# Mutating a minibinder against sporulation initiation phosphotransferase F

The target is sporulation initiation phosphotransferase F from Bacillaceae.

Target sequence: MVKKEILIVDDQFGIRLLLTDILEGEGYSVATAVSGKEAFDKLKKNTYSLVLLDYNLPIMHGGEVLRQMDLEHIEVPVIVMSGLSDQVKGEITDYTNVKQVLAKPFNILDVQELIRITLDS

Starting binder: SEKDREEAIGLLKEVIKDLVKTFIEGKMSEEKAKELLDRVEKVKKKYREKGLSEDEADEVEEFVKAYIKAWREEKAAQ

Predicted starting complex, target first:
């Protein structure tokens, strides 16, 4: 049985460590990217079941990753991760593959439930 | 060594998990904050030049400090 693979896109090592631990504990395979550019390159080369995408990425912001995914017709479900000061809702509501927004700091149980619901839909 | 790096990363993961749980459950205190930072510092010292990059350790330390700062700001606003 092939494990579902989730791509985590965040430039903060602590976030990547935490999410990797949570998701591997749930039985998912995990890949990571530290920038929007790296994330998009991986999305073009690989098939993922889900992307956890930090909105505030250096160089290529999360919004630009979404735009590039749309242009390339990459329809992988996305959960956008945002801090309290981010103005994410107005910019991303037009992308049908953005399924949910996860606020930071996040609760481990909420992350697990949200991912499970998103992958089941 | 790779074994030393895996050991250091494991210890840092436990600090991060403890930090986040403590913060979400509302159990943060100045004593707990100091304990968390001390645990990161001990990992940095023990695993310096043994596969744990200074950048990785510093990023975890800043992650912990950010949560502690957020907690202090919440407390001050009450």
């Amino acid at each position: 049985m092939v494990k579902k693979e989730i791509l985590i896109v965040d430039d903060q090592f602590g976030i990547r460590l935490l999410l990797t631990d949570i998701l591997e504990g749930e039985g998912y395979s995990v890949a990571t990217a530290v920038s929007g550019k790296e994330a998009f390159d991986k999305l073009k080369k690989n098939t993922y079941s889900l992307v956890l995408l930090d909105y505030n990425l250096p160089i290529m912001h999360g919004g630009e990753v979404l735009r590039q995914m749309d242009l390339e017709h990459i329809e992988v479900p996305v959960i956008v991760m945002s801090g309290l000061s981010d103005q994410v809702k107005g910019e991303i509501t037009d992308y049908t593959n953005v399924k949910q927004v996860l606020a930071k700091p996040f609760n481990i149980l909420d992350v697990q439930e949200l991912i499970r619901i998103t992958l089941d839909s | 060594s790779e074994k030393d790096r895996e050991e250091a990363i494991g210890l840092l993961k436990e600090v991060i998990k403890d930090l986040v749980k403590t913060f979400i459950e509302g159990k943060m205190s100045e004593e707990k904050a100091k304990e968390l930072l001390d645990r990161v510092e001990k990992v940095k010292k023990k695993y310096r030049e043994k596969g744990l990059s200074e950048d990785e350790a510093d990023e975890v330390e800043e992650f912990v400090k950010a949560y502690i700062k957020a907690w202090r700001e919440e407390k001050a606003a009450q």

All structures and outcomes here are computed predictions about the binding interface, not measurements.

## K17N/E56F

The K17N/E56F mutant's predicted affinity is lower than that of the starting design, which remains the incumbent. Originally, binder K17 in helix 1 rests against target D21, and binder E56 in helix 3 against target F13. The mutant cannot be placed reliably, so its contacts are unknown and neither mutation can be singled out.

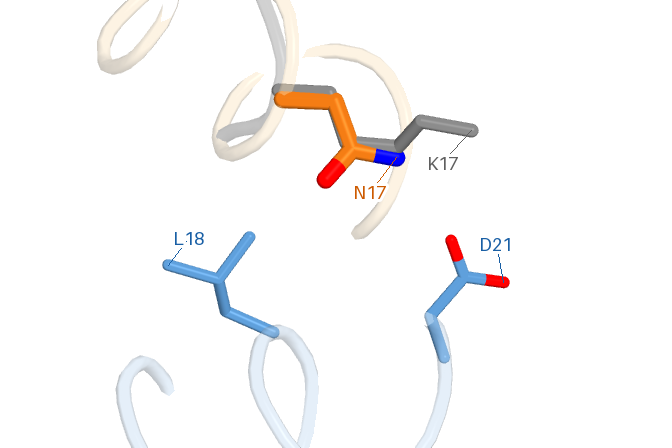
K17N laid onto the earlier pose near target L18 and D21, with the old side chain gray, the new one orange and target residues blue. Throughout, dashed lines are the polar contacts of just the one model drawn; some don't hold up in repeat predictions, and the text doesn't count them.

## I24Y

Bearing I24Y, the binder is predicted to bind with about the same strength. Binder I24 in helix 1 has no consistent partner, whereas tyrosine reaches the target's P105, F106 and N107 loop and hydrogen bonds to the P105 backbone. These extra contacts bring no evident benefit, and I24 stays.

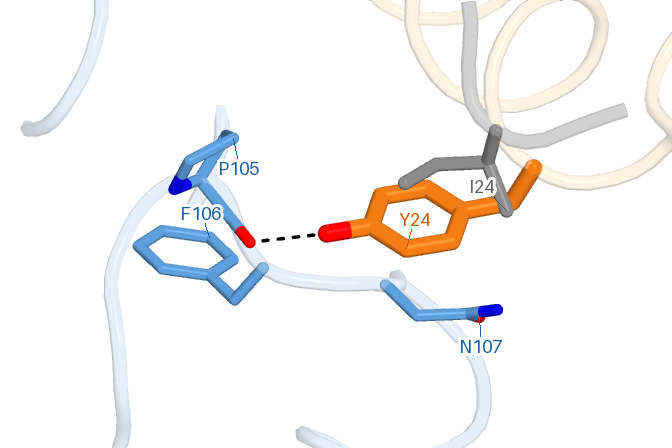
I24Y beside target P105, F106 and N107.

## K17R/E56I/E59P

After K17R/E56I/E59P, the binder is expected to bind more loosely, so the incumbent stands. Besides changing the residues facing target D21 and F13, this mutant removes binder E59, which hydrogen bonds to the target F13 backbone. Proline's side chain cannot do that and may distort helix 3, but there is no trustworthy model of the complex to support either explanation.

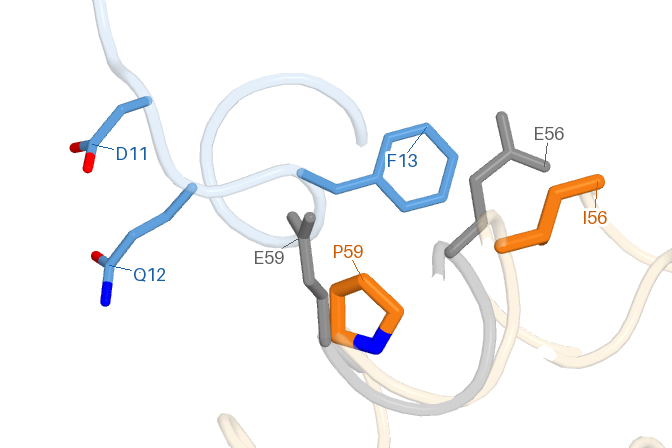
E59P and E56I laid onto the earlier pose near target D11, Q12 and F13.

## A70M

With A70M in place, the binder is predicted to outbind the incumbent. Alanine at this helix 3 position makes no lasting contact, while methionine lies against target P105, F106 and N107. Its long, flexible, nonpolar side chain probably spans a gap to this partly hydrophobic loop. A70M is carried forward.

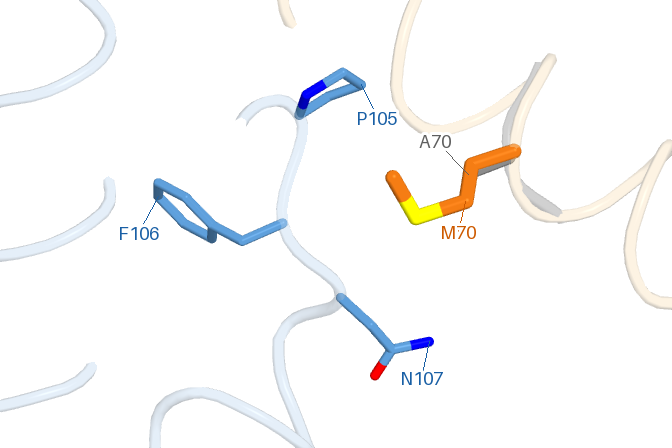
A70M near target P105, F106 and N107, with the old binder laid onto the new pose.

## M70H

The M70H mutant's computed affinity falls below the incumbent's. Its placement is uncertain, so we cannot tell whether histidine keeps methionine's contacts with the target's P105 loop. A stiffer, more polar ring plausibly suits that surface less well. M70 stays.

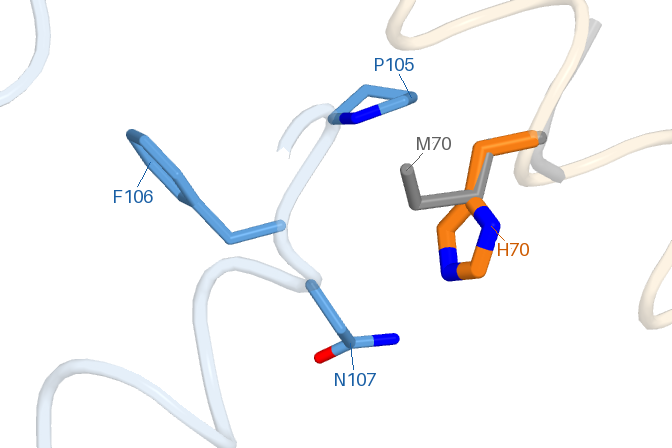
M70H laid onto the earlier pose beside target P105, F106 and N107.

## V20R/V60Y/Y67M

Bearing V20R/V60Y/Y67M, the binder is predicted to bind far less strongly. In the incumbent, V20 meets target I22 and I108, and V60 meets target F13. Binder Y67 sits against target L18, F106 and I108 and hydrogen bonds to the F106 backbone.

No dependable pose emerges for the mutant, which is dropped. Putting a charge among hydrophobic residues, enlarging a small side chain and removing the tyrosine could each contribute.

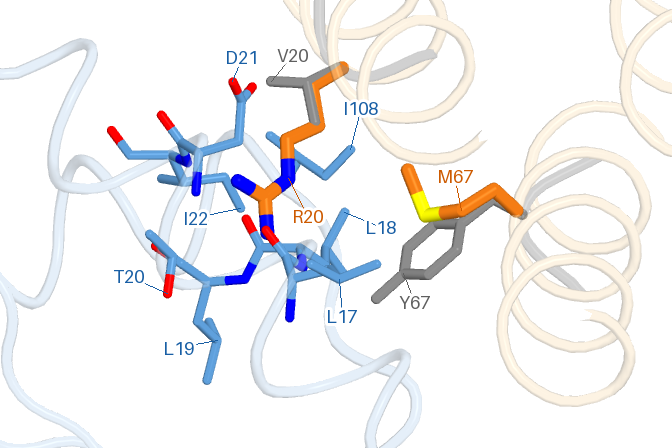
V20R and Y67M laid onto the earlier pose near target L18, D21, I22 and I108.

## I9Y/F23L/F63M

After I9Y/F23L/F63M, the binder is expected to bind much tighter, and this mutant becomes the incumbent. In helix 1, positions 9 and 23 keep their respective target partners, F13 and I108. In helix 3, position 63 moves from target G14 and I15 to G14 and L18. Binder V20 also loses target I108.

Glycine has no side chain, so the helices can approach closely there, and methionine may fit that space better than a rigid phenyl ring. With three simultaneous mutations, however, the credit belongs to the set.

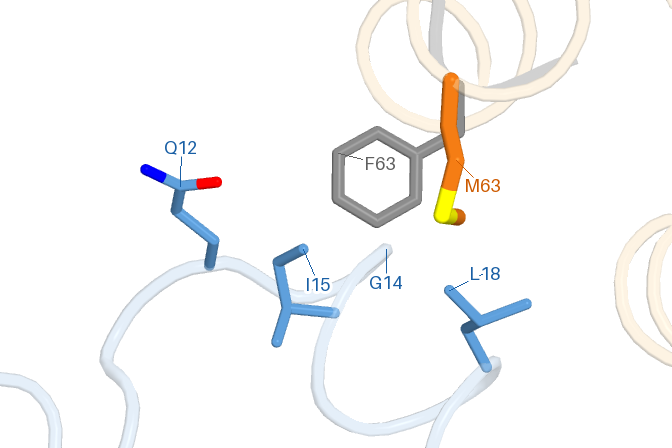
F63M beside target Q12, G14, I15 and L18.

## V20K/E56P/E59P

With V20K/E56P/E59P in place, the binder is predicted to fall far short of the incumbent. Binder K20 forms a salt bridge with target D21 but also lies among hydrophobic target L18, I22 and I108. Binder P56 still touches target F13, while P59 loses glutamate's hydrogen bonds to the target F13 and G14 backbone. Binder Y67 trades target I108 for P105.

The salt bridge probably cannot repay a partly buried charge, lost hydrogen bonds and two prolines in one helix. None is kept.

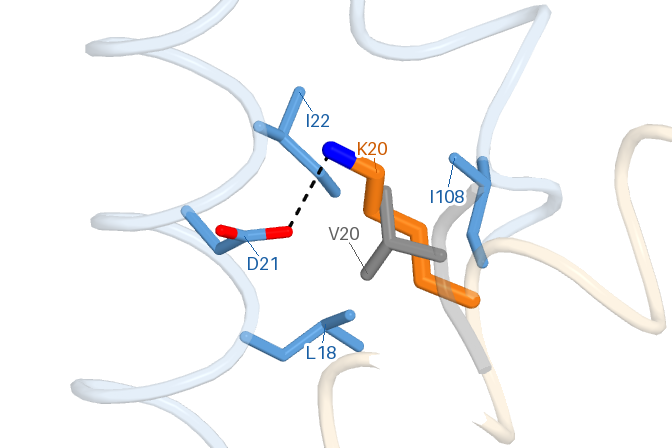
V20K among target L18, D21, I22 and I108.

## E74D

The E74D mutant's predicted affinity is about the same as the incumbent's. Binder E74 in helix 3 hydrogen bonds to target N107, and the shorter aspartate loses that contact. The bond seems to be worth little, as is common where water competes for polar groups. E74 stays.

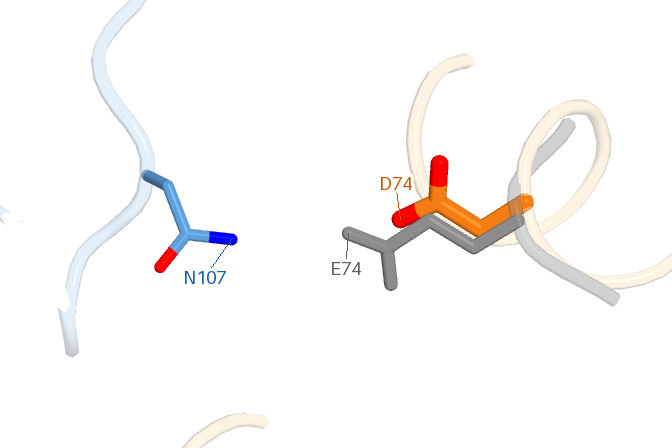
E74D near target N107.

## I16A/K17L

Bearing I16A/K17L, the binder is modelled as binding far less strongly. Binder I16 in helix 1 touches target L17 and L18, but alanine reaches only target L17. The binder's new leucine stays against target D21, with a backbone hydrogen bond, yet offers no complementary charge. Reduced hydrophobic burial and the missing charge are both plausible costs, and the pair is discarded.

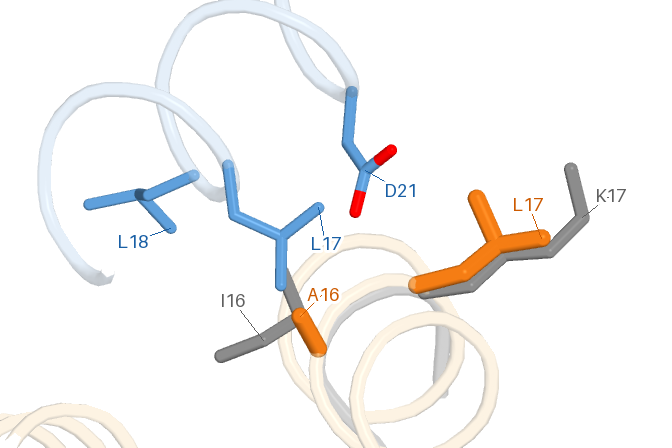
I16A and K17L facing target L17, L18 and D21.

## E59I

After E59I, the binder is expected to bind much more loosely. Isoleucine only grazes target G14, and the hydrogen bonds to the target F13 and G14 backbone disappear. Elsewhere, binder K17 loses target D21 and binder Y67 loses its packing against target F106, although binder V20 regains target I108.

Target F13 and G14 begin a helix, where backbone NH groups typically need an acceptor. This single mutation suggests that binder position 59 supplies one. E59 stays.

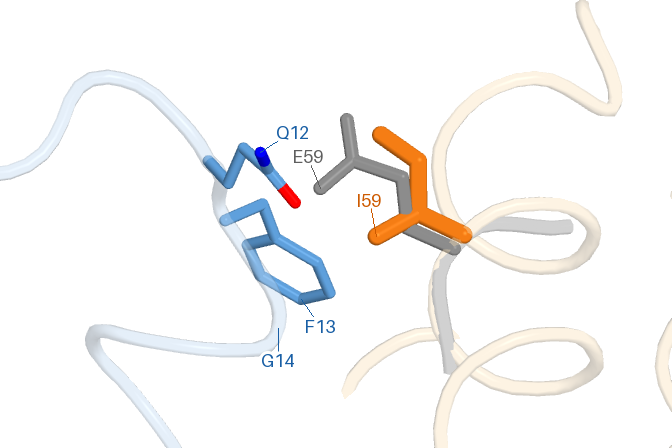
E59I beside target Q12, F13 and G14.

## Y9Q/E59D/M70I

With Y9Q/E59D/M70I in place, the binder is predicted to roughly match the incumbent, which is retained. Binder Q9 still meets target F13, and binder I70 still meets target P105. Aspartate keeps the hydrogen bond to the target F13 backbone but not to G14. Binder Y67 loses packing against target F106 and I108, while binder V20 picks up the latter. Each mutated position seems to preserve enough of its job, though gains and losses could be cancelling.

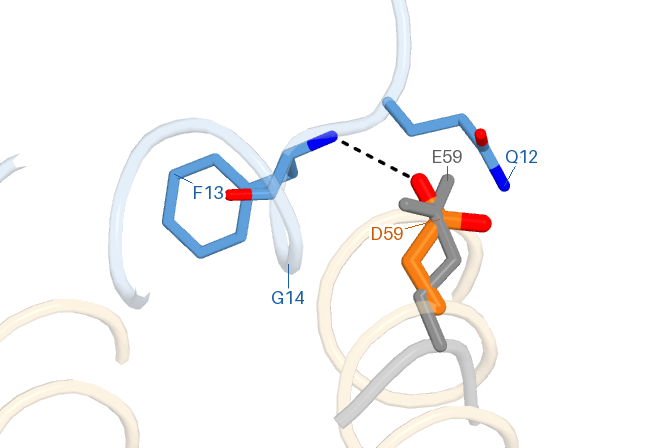
E59D beside target Q12, F13 and G14.

## Y9F/K17R/E59H

The Y9F/K17R/E59H mutant's computed affinity is far lower than the incumbent's, so it is set aside. Binder F9 stays against target F13, and binder R17 forms a salt bridge with target D21. Histidine, however, merely brushes target F13 and G14, without glutamate's hydrogen bonds. The resemblance to E59I makes position 59 the leading suspect, although it is not isolated here.

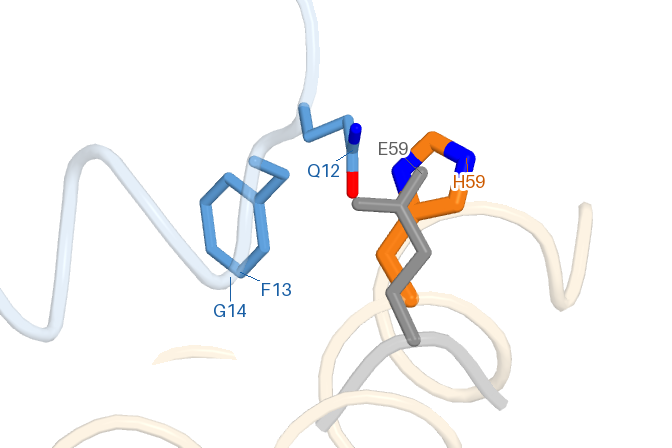
E59H beside target Q12, F13 and G14.

## I16D/Y67L

Bearing I16D/Y67L, the binder is predicted to bind less strongly. Aspartate loses target L18 and brings a negative charge close to target D21. Leucine keeps target L18 but gives up tyrosine's contacts with target F106 and I108, including the backbone hydrogen bond. New salt bridges from binder K13 to target D21 and E24 apparently do not compensate, and the incumbent stands.

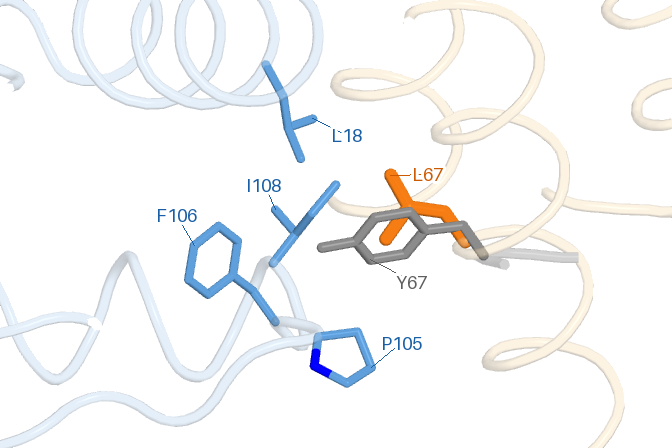
Y67L near target L18, P105, F106 and I108.

## K13M/E56L

After K13M/E56L, the binder is expected to bind more loosely. In helix 1, methionine makes only faint contact with target L17, where lysine rested. Binder L56 still meets target F13, and binder V20 and Y67 actually gain partners. The contacts do not clearly explain the loss, and neither mutation is kept.

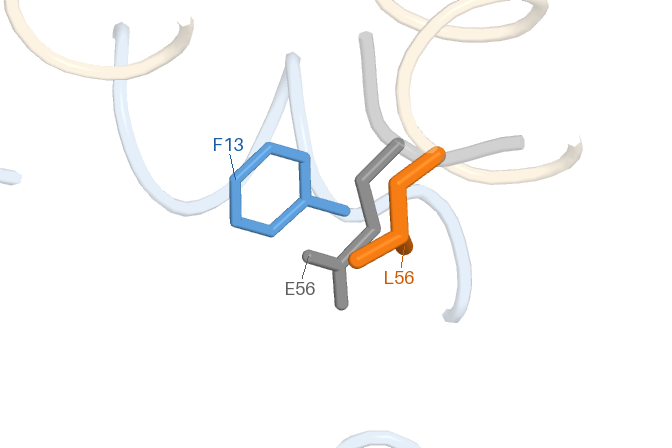
E56L beside target F13.

## E59S/M63V

With E59S/M63V in place, the binder is predicted to outbind the incumbent, and both mutations carry forward. Serine preserves the hydrogen bonds to the target F13 and G14 backbone and also nestles against F13. Valine touches target I15 as well as G14 and L18. Binder V20 regains target I108, while binder Y67 exchanges it for target P105.

The smaller side chains may let helix 3 settle more snugly against the target, but their contributions cannot be separated.

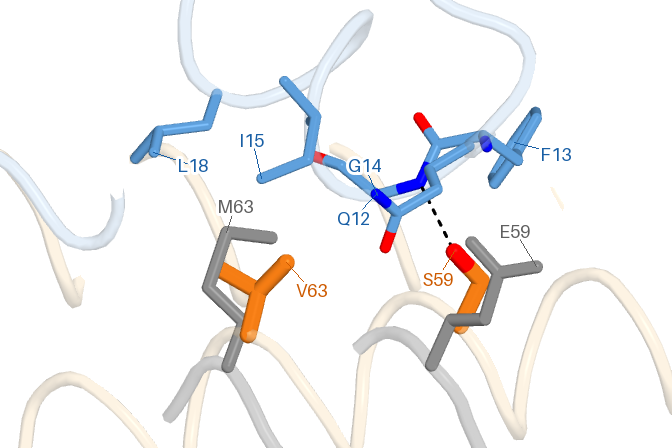
E59S and M63V facing target Q12, F13, G14, I15 and L18.

## V20R/E56V/S59H

The V20R/E56V/S59H mutant's predicted affinity is far below that of the incumbent, which stays. Arginine forms a salt bridge with target D21, but binder K17 loses its own, and the new charge lies against target I22 and I108. Binder V56 and H59 both touch target F13, with histidine keeping the backbone hydrogen bond there but not at target G14. Binder V63 loses target L18. Extra bulk at positions 20 and 59 may be disturbing a close fit.

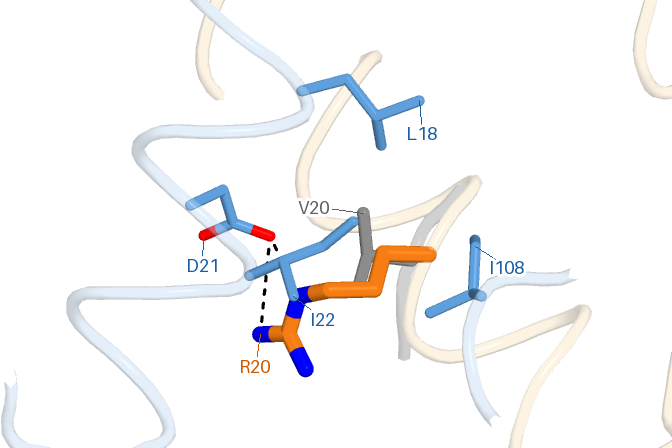
V20R among target L18, D21, I22 and I108.

## E56D

Bearing E56D, the binder is predicted to bind with essentially unchanged strength. Both acidic side chains lean on target F13, so exact length seems unimportant here. E56 stays.

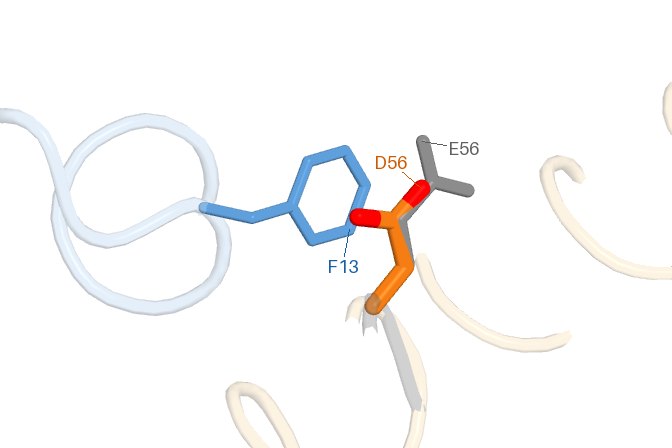
E56D beside target F13.

## Y9L/K13L

After Y9L/K13L, the binder is expected to bind much as before, leaving the incumbent in place. Binder L9 retains target F13 but loses target L17, which position 13 only skims as either lysine or leucine. An aromatic ring at position 9 therefore seems optional.

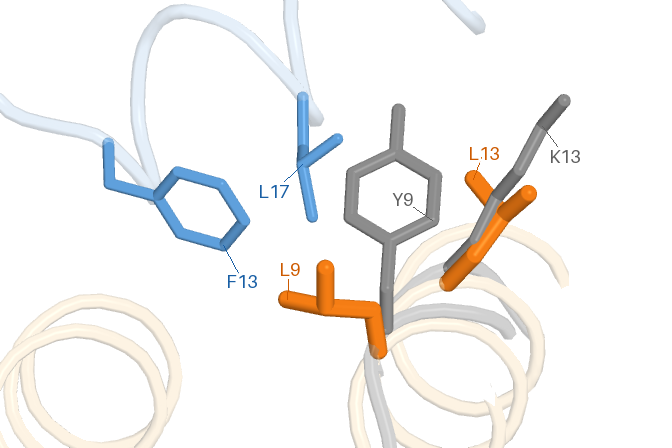
Y9L and K13L near target F13 and L17.

## What this target wants from a binder

The best design overall carries I9Y/F23L/E59S/F63V/A70M. It ranks far above the start, and its interface is confidently predicted.

Final binder: SEKDREEAYGLLKEVIKDLVKTLIEGKMSEEKAKELLDRVEKVKKKYREKGLSEDEADSVEEVVKAYIKMWREEKAAQ

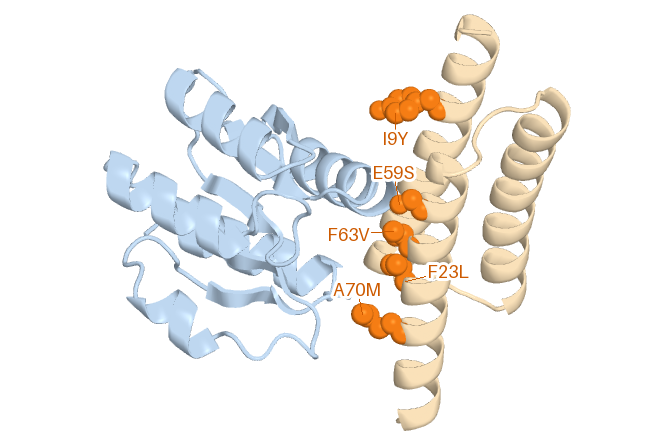
The final complex, with the target pale blue, the binder pale orange and side chains that differ from the start as orange spheres.

The predictions favor a hydrophobic face built from two binder helices. On helix 1, aliphatic I16, V20, L23 and I24 cover target L17, L18, I22, I108 and L109, while binder K17 offers a positive charge to target D21. On helix 3, compact V63 fits over target G14, I15 and L18. Binder Y67 provides an aromatic ring and a hydrogen bond at target F106, and a sizeable nonpolar residue at position 70 reaches target P105.

At binder position 59, they favor an oxygen acceptor for the target backbone at F13 and G14, with serine in the best design. Positions 9 and 74 look more forgiving, and position 56 takes either acid.

The predictions argue against proline in helix 3, isoleucine or histidine at 59, histidine at 70, long positive side chains at 20, and small or acidic ones at 16, although several of these appear only in combination. They also give no reason to trade hydrophobic fit for an extra salt bridge.